Side-chain substitutions in a minibinder against a Bacteroidota N-acetyltransferase

The starting design is a 75-residue minibinder, rich in strands, that lies across helices, strands and a loop of its target, a Bacteroidota N-acetyltransferase of the NAT_SF superfamily. All the structures and effects on binding described here are computed predictions, not laboratory measurements.

Target sequence: MKLIFKSINKGDQNEVLKLFKKSAEKINRLNIDHWQYWKNPPSEKIKWVEEGIENNEYFFVQNTHYETLGMVRILEQDLVYWGEQSEKAKYIHSLVVKEKYNGNGIGSLILHNVANDAKVKHCKYLRLDVDSKNSKLCKYYEKQGFKKVGIKKLPLSVYTLYQKKLI

Starting binder: RLGLVAIDVEEDADGRPVFTFRERNVRRRRLLRRERRFRLLERTADGFIVEDPDGRRYRLRMIDSALTSPERLPQ

Much of the contact is hydrophobic. The binder's Ala6, Val9, Phe19 and Phe48 gather around the target's Leu154, Pro155 and Leu156, while its Val5, Leu31, Ile63 and Leu67 cover the target's Trp48, Leu79 and Val80. Each variant is made from the running best, initially this design, and compared with it. Every substitution is in the binder.

The first variant has lysine in place of Leu2, which sits in the first strand against the target's Glu44 and Trp48. With lysine, the binder is predicted to hold the target far less firmly. No reliable bound arrangement emerges. Possibly a charge near Glu44 cannot make up for losing leucine's nonpolar contact with the tryptophan.

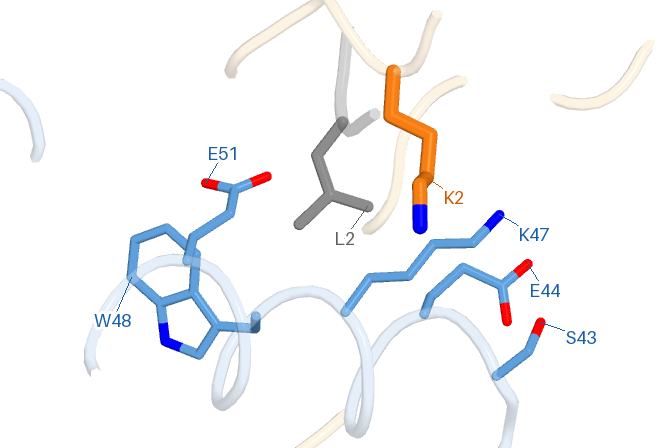
Lysine (orange) in place of Leu2 (gray), overlaid on the earlier pose, with target Glu44, Lys47, Trp48 and Glu51 in blue. Dashes in these pictures mark polar contacts in a single prediction; the text follows the consensus of the predictions, so the two can differ.

Leu67, in the seventh strand, touches the target's Trp48 and Val80. Phenylalanine in its place makes predicted binding much weaker. The complex cannot be modelled with confidence. Both side chains are hydrophobic, so the likely trouble is the size or shape of the ring.

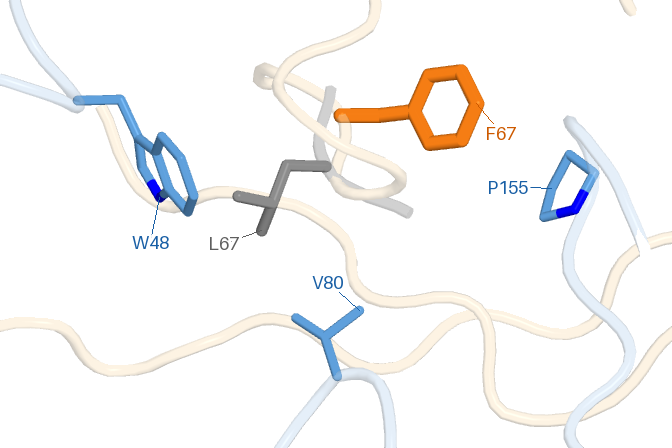
Phenylalanine in place of Leu67, with target Trp48, Val80 and Pro155.

Next door, phenylalanine goes in place of Thr68, which has no consistent contact with the target. Predicted binding after this substitution improves greatly, and the variant becomes the running best. The ring rests on the target's Pro155, and the binder's Ile63 gains a backbone hydrogen bond to target Lys45. The backbone bond to target Lys152 shifts from binder Ile7 to Ala6. Aromatic faces pair well with proline rings, which plausibly explains the gain.

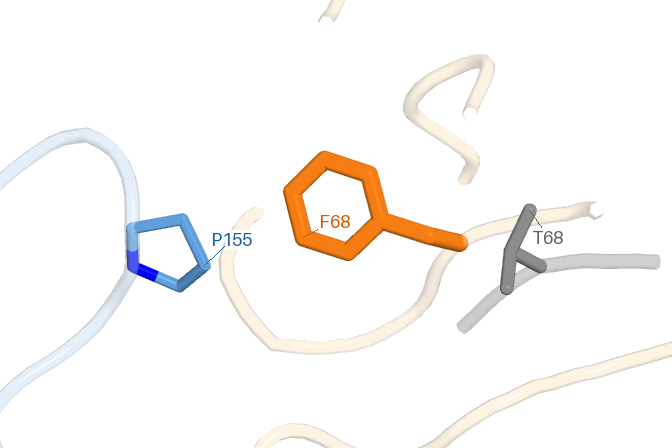
Phenylalanine in place of Thr68, with target Pro155.

Leu31, in the third strand, lies against the target's Leu79. With tyrosine in its place, the modelled binder holds the target much less firmly. Tyrosine still reaches Leu79, but binder Arg24 loses its salt bridge to target Glu51, and binder Asp64 its hydrogen bond to target Tyr81. The larger ring may push neighbouring parts of the interface out of position.

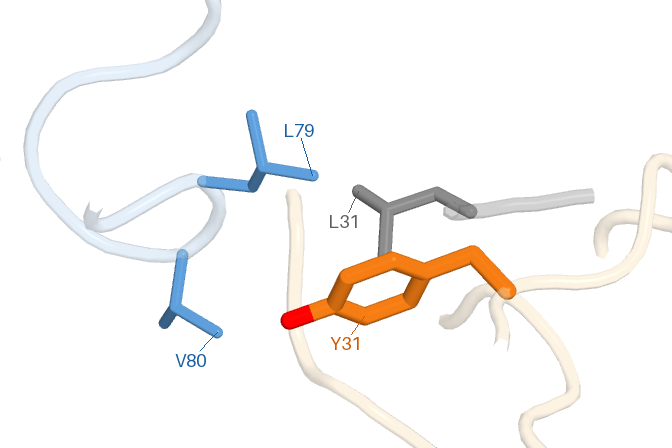
Tyrosine in place of Leu31, with target Leu79 and Val80.

Asp8, in the first strand, only grazes the target's Lys153. Leucine in its place makes computed binding far weaker. The leucine finds no lasting partner, and the hydrogen bonds from binder Ala6 and Asp64 to target Lys152 and Tyr81 disappear. Aspartate may offer a useful attraction to the lysine even with little direct contact.

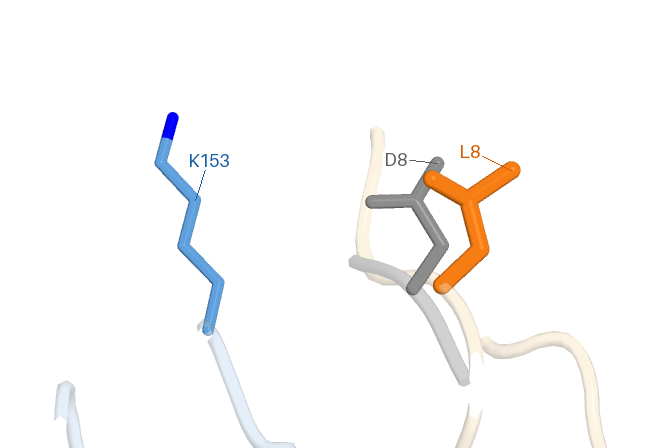
Leucine in place of Asp8, with target Lys153.

In the same strand, glutamate goes in place of Ala6, which touches the target's Pro155 and makes the backbone bond to its Lys152. Predicted binding deteriorates sharply, leaving no dependable pose. A long, charged side chain probably fits badly where the two chains approach so closely.

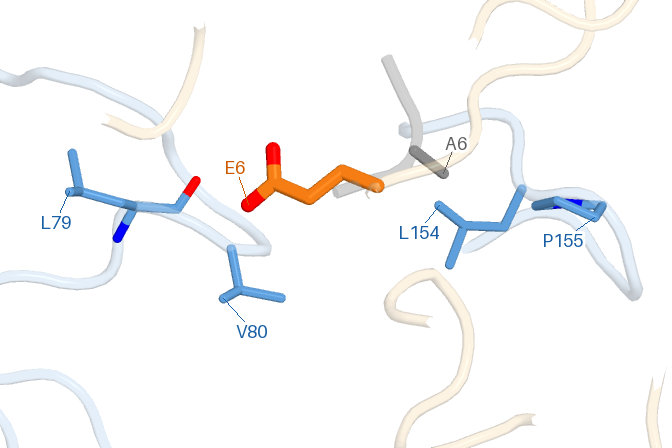
Glutamate in place of Ala6, overlaid on the earlier pose, with target Leu79, Val80, Leu154 and Pro155.

The next variant has leucine in place of Phe68, the ring resting on the target's Pro155. With leucine, the binder is expected to hold the target less firmly, so phenylalanine stays. Leucine keeps no regular contact with the target, which suggests that hydrophobicity is not enough here without the reach or flat face of the ring.

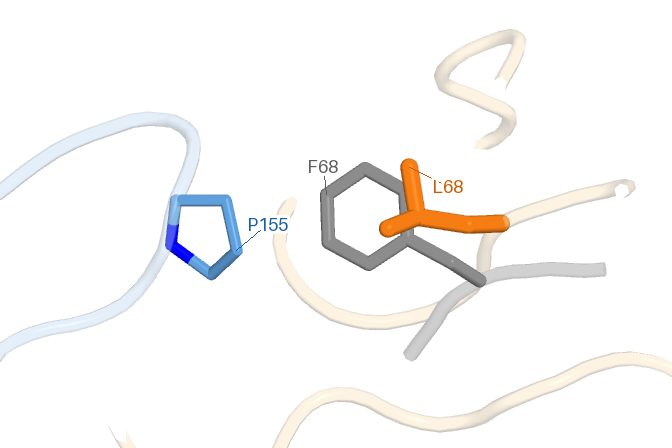
Leucine in place of Phe68, with target Pro155.

Arg43, in the fourth strand, just brushes the target's Pro155. Valine in its place makes predicted binding stronger, and it is carried forward. Valine has no persistent target contact and nothing changes elsewhere, so the contacts do not explain the gain. One possibility is that this beta-branched residue steadies the strand.

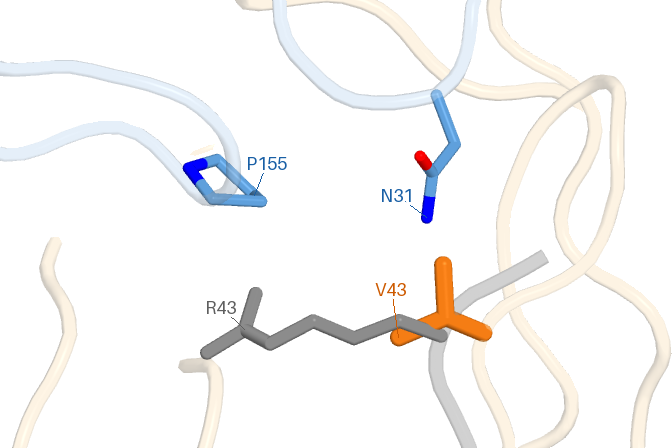
Valine in place of Arg43, with target Asn31 and Pro155.

Two substitutions now come together: tyrosine in place of Arg24 and proline in place of Ser65. Arg24, in the second strand, touches the target's Trp48 and forms a salt bridge with its Glu51, while Ser65, in a loop, hydrogen bonds to the target's Tyr81 and Tyr159. Modelled binding improves greatly, and both enter the running best. Tyr24 meets target Val80, Pro65 lies against target Tyr159, and the binder's Arg1 takes over the bridge to Glu51. Binder Phe21 also reaches target Pro155, and binder Arg29 pairs with target Glu57. Added nonpolar contact and a stiffer loop could both help, but their shares cannot be separated.

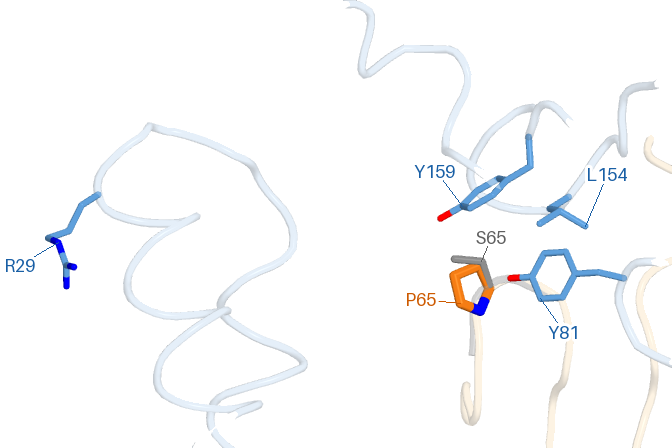
Proline in place of Ser65, with the target's Arg29, Tyr81, Leu154 and Tyr159.

On this background, arginine goes in place of Phe68, still seated on the target's Pro155. With arginine, the binder is predicted to hold the target far less firmly. No convincing complex results, presumably because a flexible, charged side chain is a poor cover for the proline.

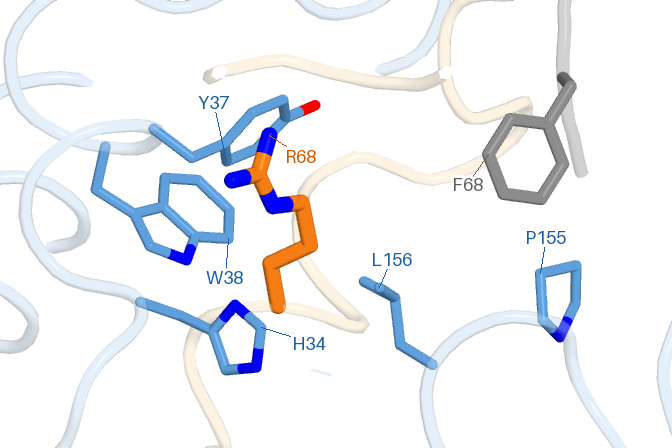
Arginine in place of Phe68, overlaid on the earlier pose, with target Tyr37, Trp38, Pro155 and Leu156.

Glycine in place of Leu67 removes the side chain that spans the target's Trp48 and Val80. This makes predicted binding much weaker. Glycine hardly reaches Val80, and binder Phe21 comes away from target Pro155. The substitution probably leaves a gap in the interface and may loosen the strand too.

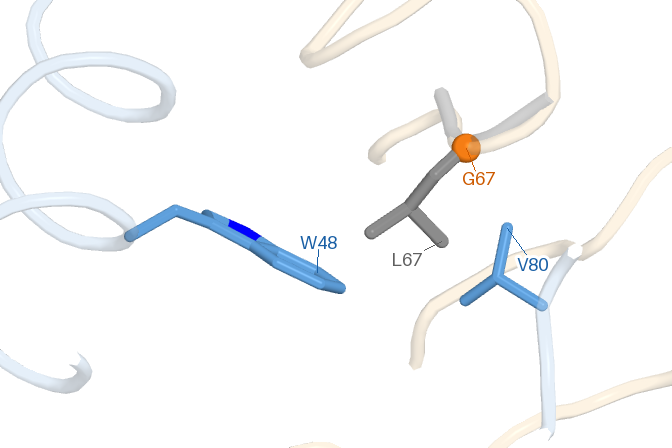
Glycine in place of Leu67, with target Trp48 and Val80.

In the third strand, tyrosine goes in place of the binder's Arg29, which pairs with the target's Glu57 but also sits near its positively charged Arg73. Computed binding remains comparable, and arginine is kept. Tyrosine lies against Glu57 and hydrogen bonds to it and to target Asn55, while binder Asp8 gains a salt bridge to target Lys153. The new bonds and the relief from repulsion may roughly repay the lost charge pair.

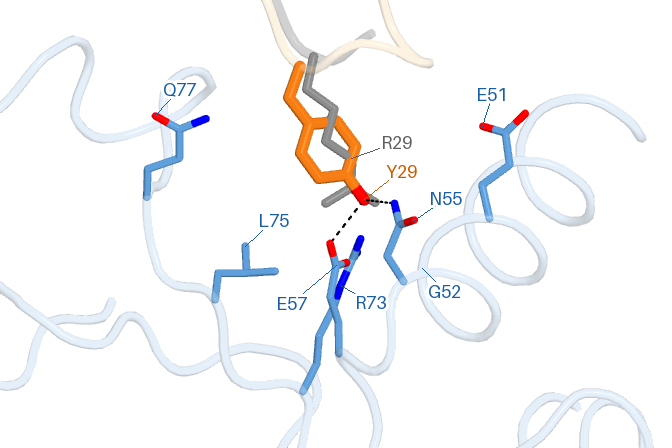
Tyrosine in place of binder Arg29, with target Asn55, Glu57 and Arg73.

Another variant puts asparagine in place of Phe68, the partner of the target's Pro155. With asparagine, the modelled binder holds the target much less firmly and has no well-defined placement. A short polar amide seems unable to supply the broad nonpolar surface of the ring.

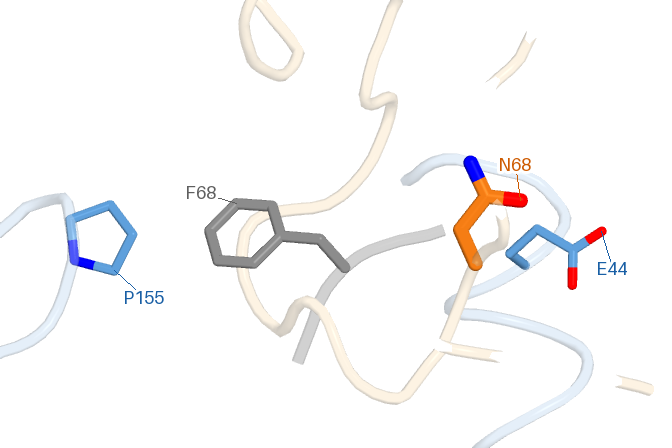
Asparagine in place of Phe68, overlaid on the earlier pose, with target Glu44 and Pro155.

Methionine in place of Val5 comes paired with lysine in place of Asp64. Val5, in the first strand, touches the target's Val80, and Asp64, in the sixth, leans on and hydrogen bonds to the target's Tyr81. The pair makes predicted binding far weaker, with no trustworthy pose to inspect. Crowding by methionine, the charge reversal or both could be responsible.

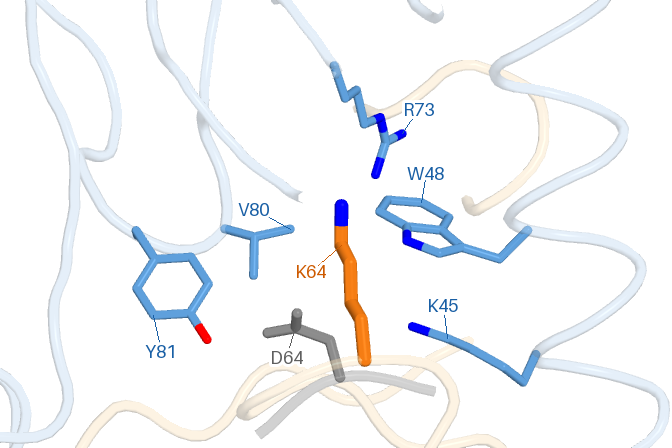
Lysine in place of Asp64, overlaid on the earlier pose, with target Lys45, Arg73 and Tyr81.

Next come threonine in place of Pro17, a second-strand residue with no regular target contact, and isoleucine in place of Val26, a loop residue touching the target's Trp48. Predicted binding after these substitutions stays about the same, and neither is kept. Isoleucine meets Trp48 as valine does, and threonine makes no lasting contact, so the interface appears to change little.

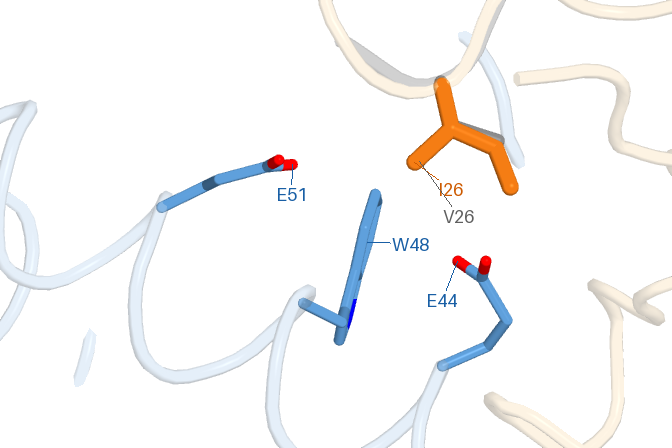
Isoleucine in place of Val26, with target Glu44, Trp48 and Glu51.

Met62, in the sixth strand, lies against the target's Tyr37 and Leu156 and makes a backbone hydrogen bond to that tyrosine. With aspartate in its place, the binder is expected to hold the target less firmly. Aspartate gives up those contacts and only skims target Glu44. It is probably too short and too polar for the surface that methionine covers.

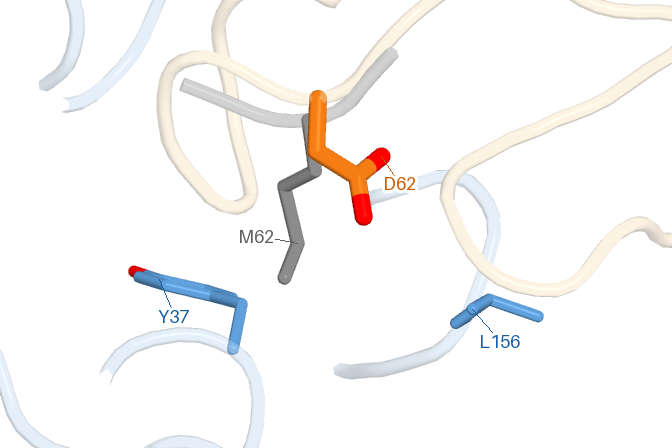
Aspartate in place of Met62, with target Tyr37 and Leu156.

Serine in place of Leu67 and methionine in place of Phe68 alter the neighbours that cover the target's Trp48, Val80 and Pro155. Together they make computed binding much weaker. Methionine still lies on Pro155, whereas serine loses Trp48 and scarcely meets Val80. The resemblance to the glycine variant casts suspicion on serine, although methionine may also contribute.

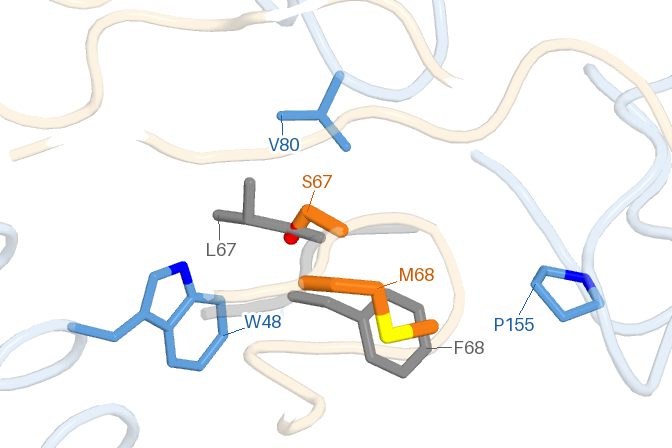
Serine and methionine in place of Leu67 and Phe68, with target Trp48, Val80 and Pro155.

Methionine in place of Ala66 is combined with threonine in place of Phe68. The loop alanine touches the target's Tyr81 and Leu154, and the phenylalanine touches target Pro155. Predicted binding deteriorates severely, and the binder cannot be placed with confidence. Returning to threonine probably costs a good deal, given the earlier comparison at that position, so the effect of methionine remains unknown.

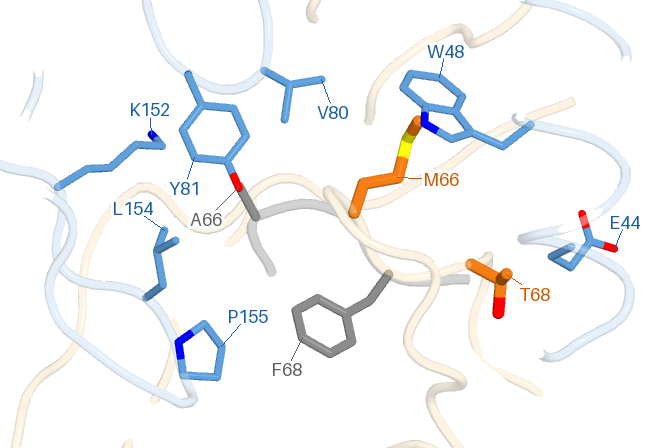
Methionine and threonine in place of Ala66 and Phe68, overlaid on the earlier pose, with target Tyr81, Leu154 and Pro155.

The best design overall has tyrosine in place of Arg24, valine in place of Arg43, proline in place of Ser65 and phenylalanine in place of Thr68. It is predicted to bind far better than the starting design, and its interface is modelled with confidence.

Its sequence: RLGLVAIDVEEDADGRPVFTFREYNVRRRRLLRRERRFRLLEVTADGFIVEDPDGRRYRLRMIDPALFSPERLPQ

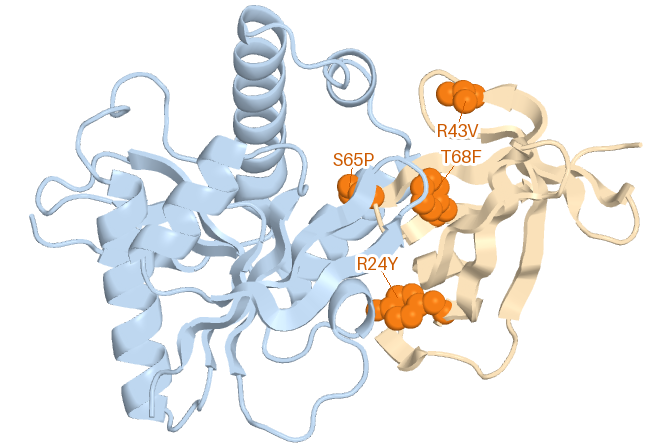
The whole final complex, with the target pale blue, the binder pale orange and the side chains that differ from the start as orange spheres.

Against this target, the predictions favor a binder that closely covers two hydrophobic patches. One centres on the target's Pro155, surrounded by the binder's Ala6, Val9, Phe19, Phe21, Phe48 and Phe68. Position 68 does best with an aromatic ring: leucine is worse, and threonine, asparagine and arginine are far worse. The other patch comprises the target's Trp48, Leu79 and Val80, where medium-sized aliphatic side chains are favored at binder positions 31 and 67. Leucine suits both, an aromatic ring at either is costly, and so is removing the side chain at 67.

Around these patches, the predictions favor methionine over aspartate at binder position 62, against the target's Tyr37 and Leu156, and valine over arginine at 43. Binder Tyr24 and Pro65, on the target's Val80 and Tyr159, are supported as a pair. There is some freedom at position 29, where arginine or tyrosine can engage the target's Glu57, and apparently at 17 and 26. The other things to avoid are lysine at 2, glutamate at 6, leucine at 8, and methionine at 5 combined with lysine at 64.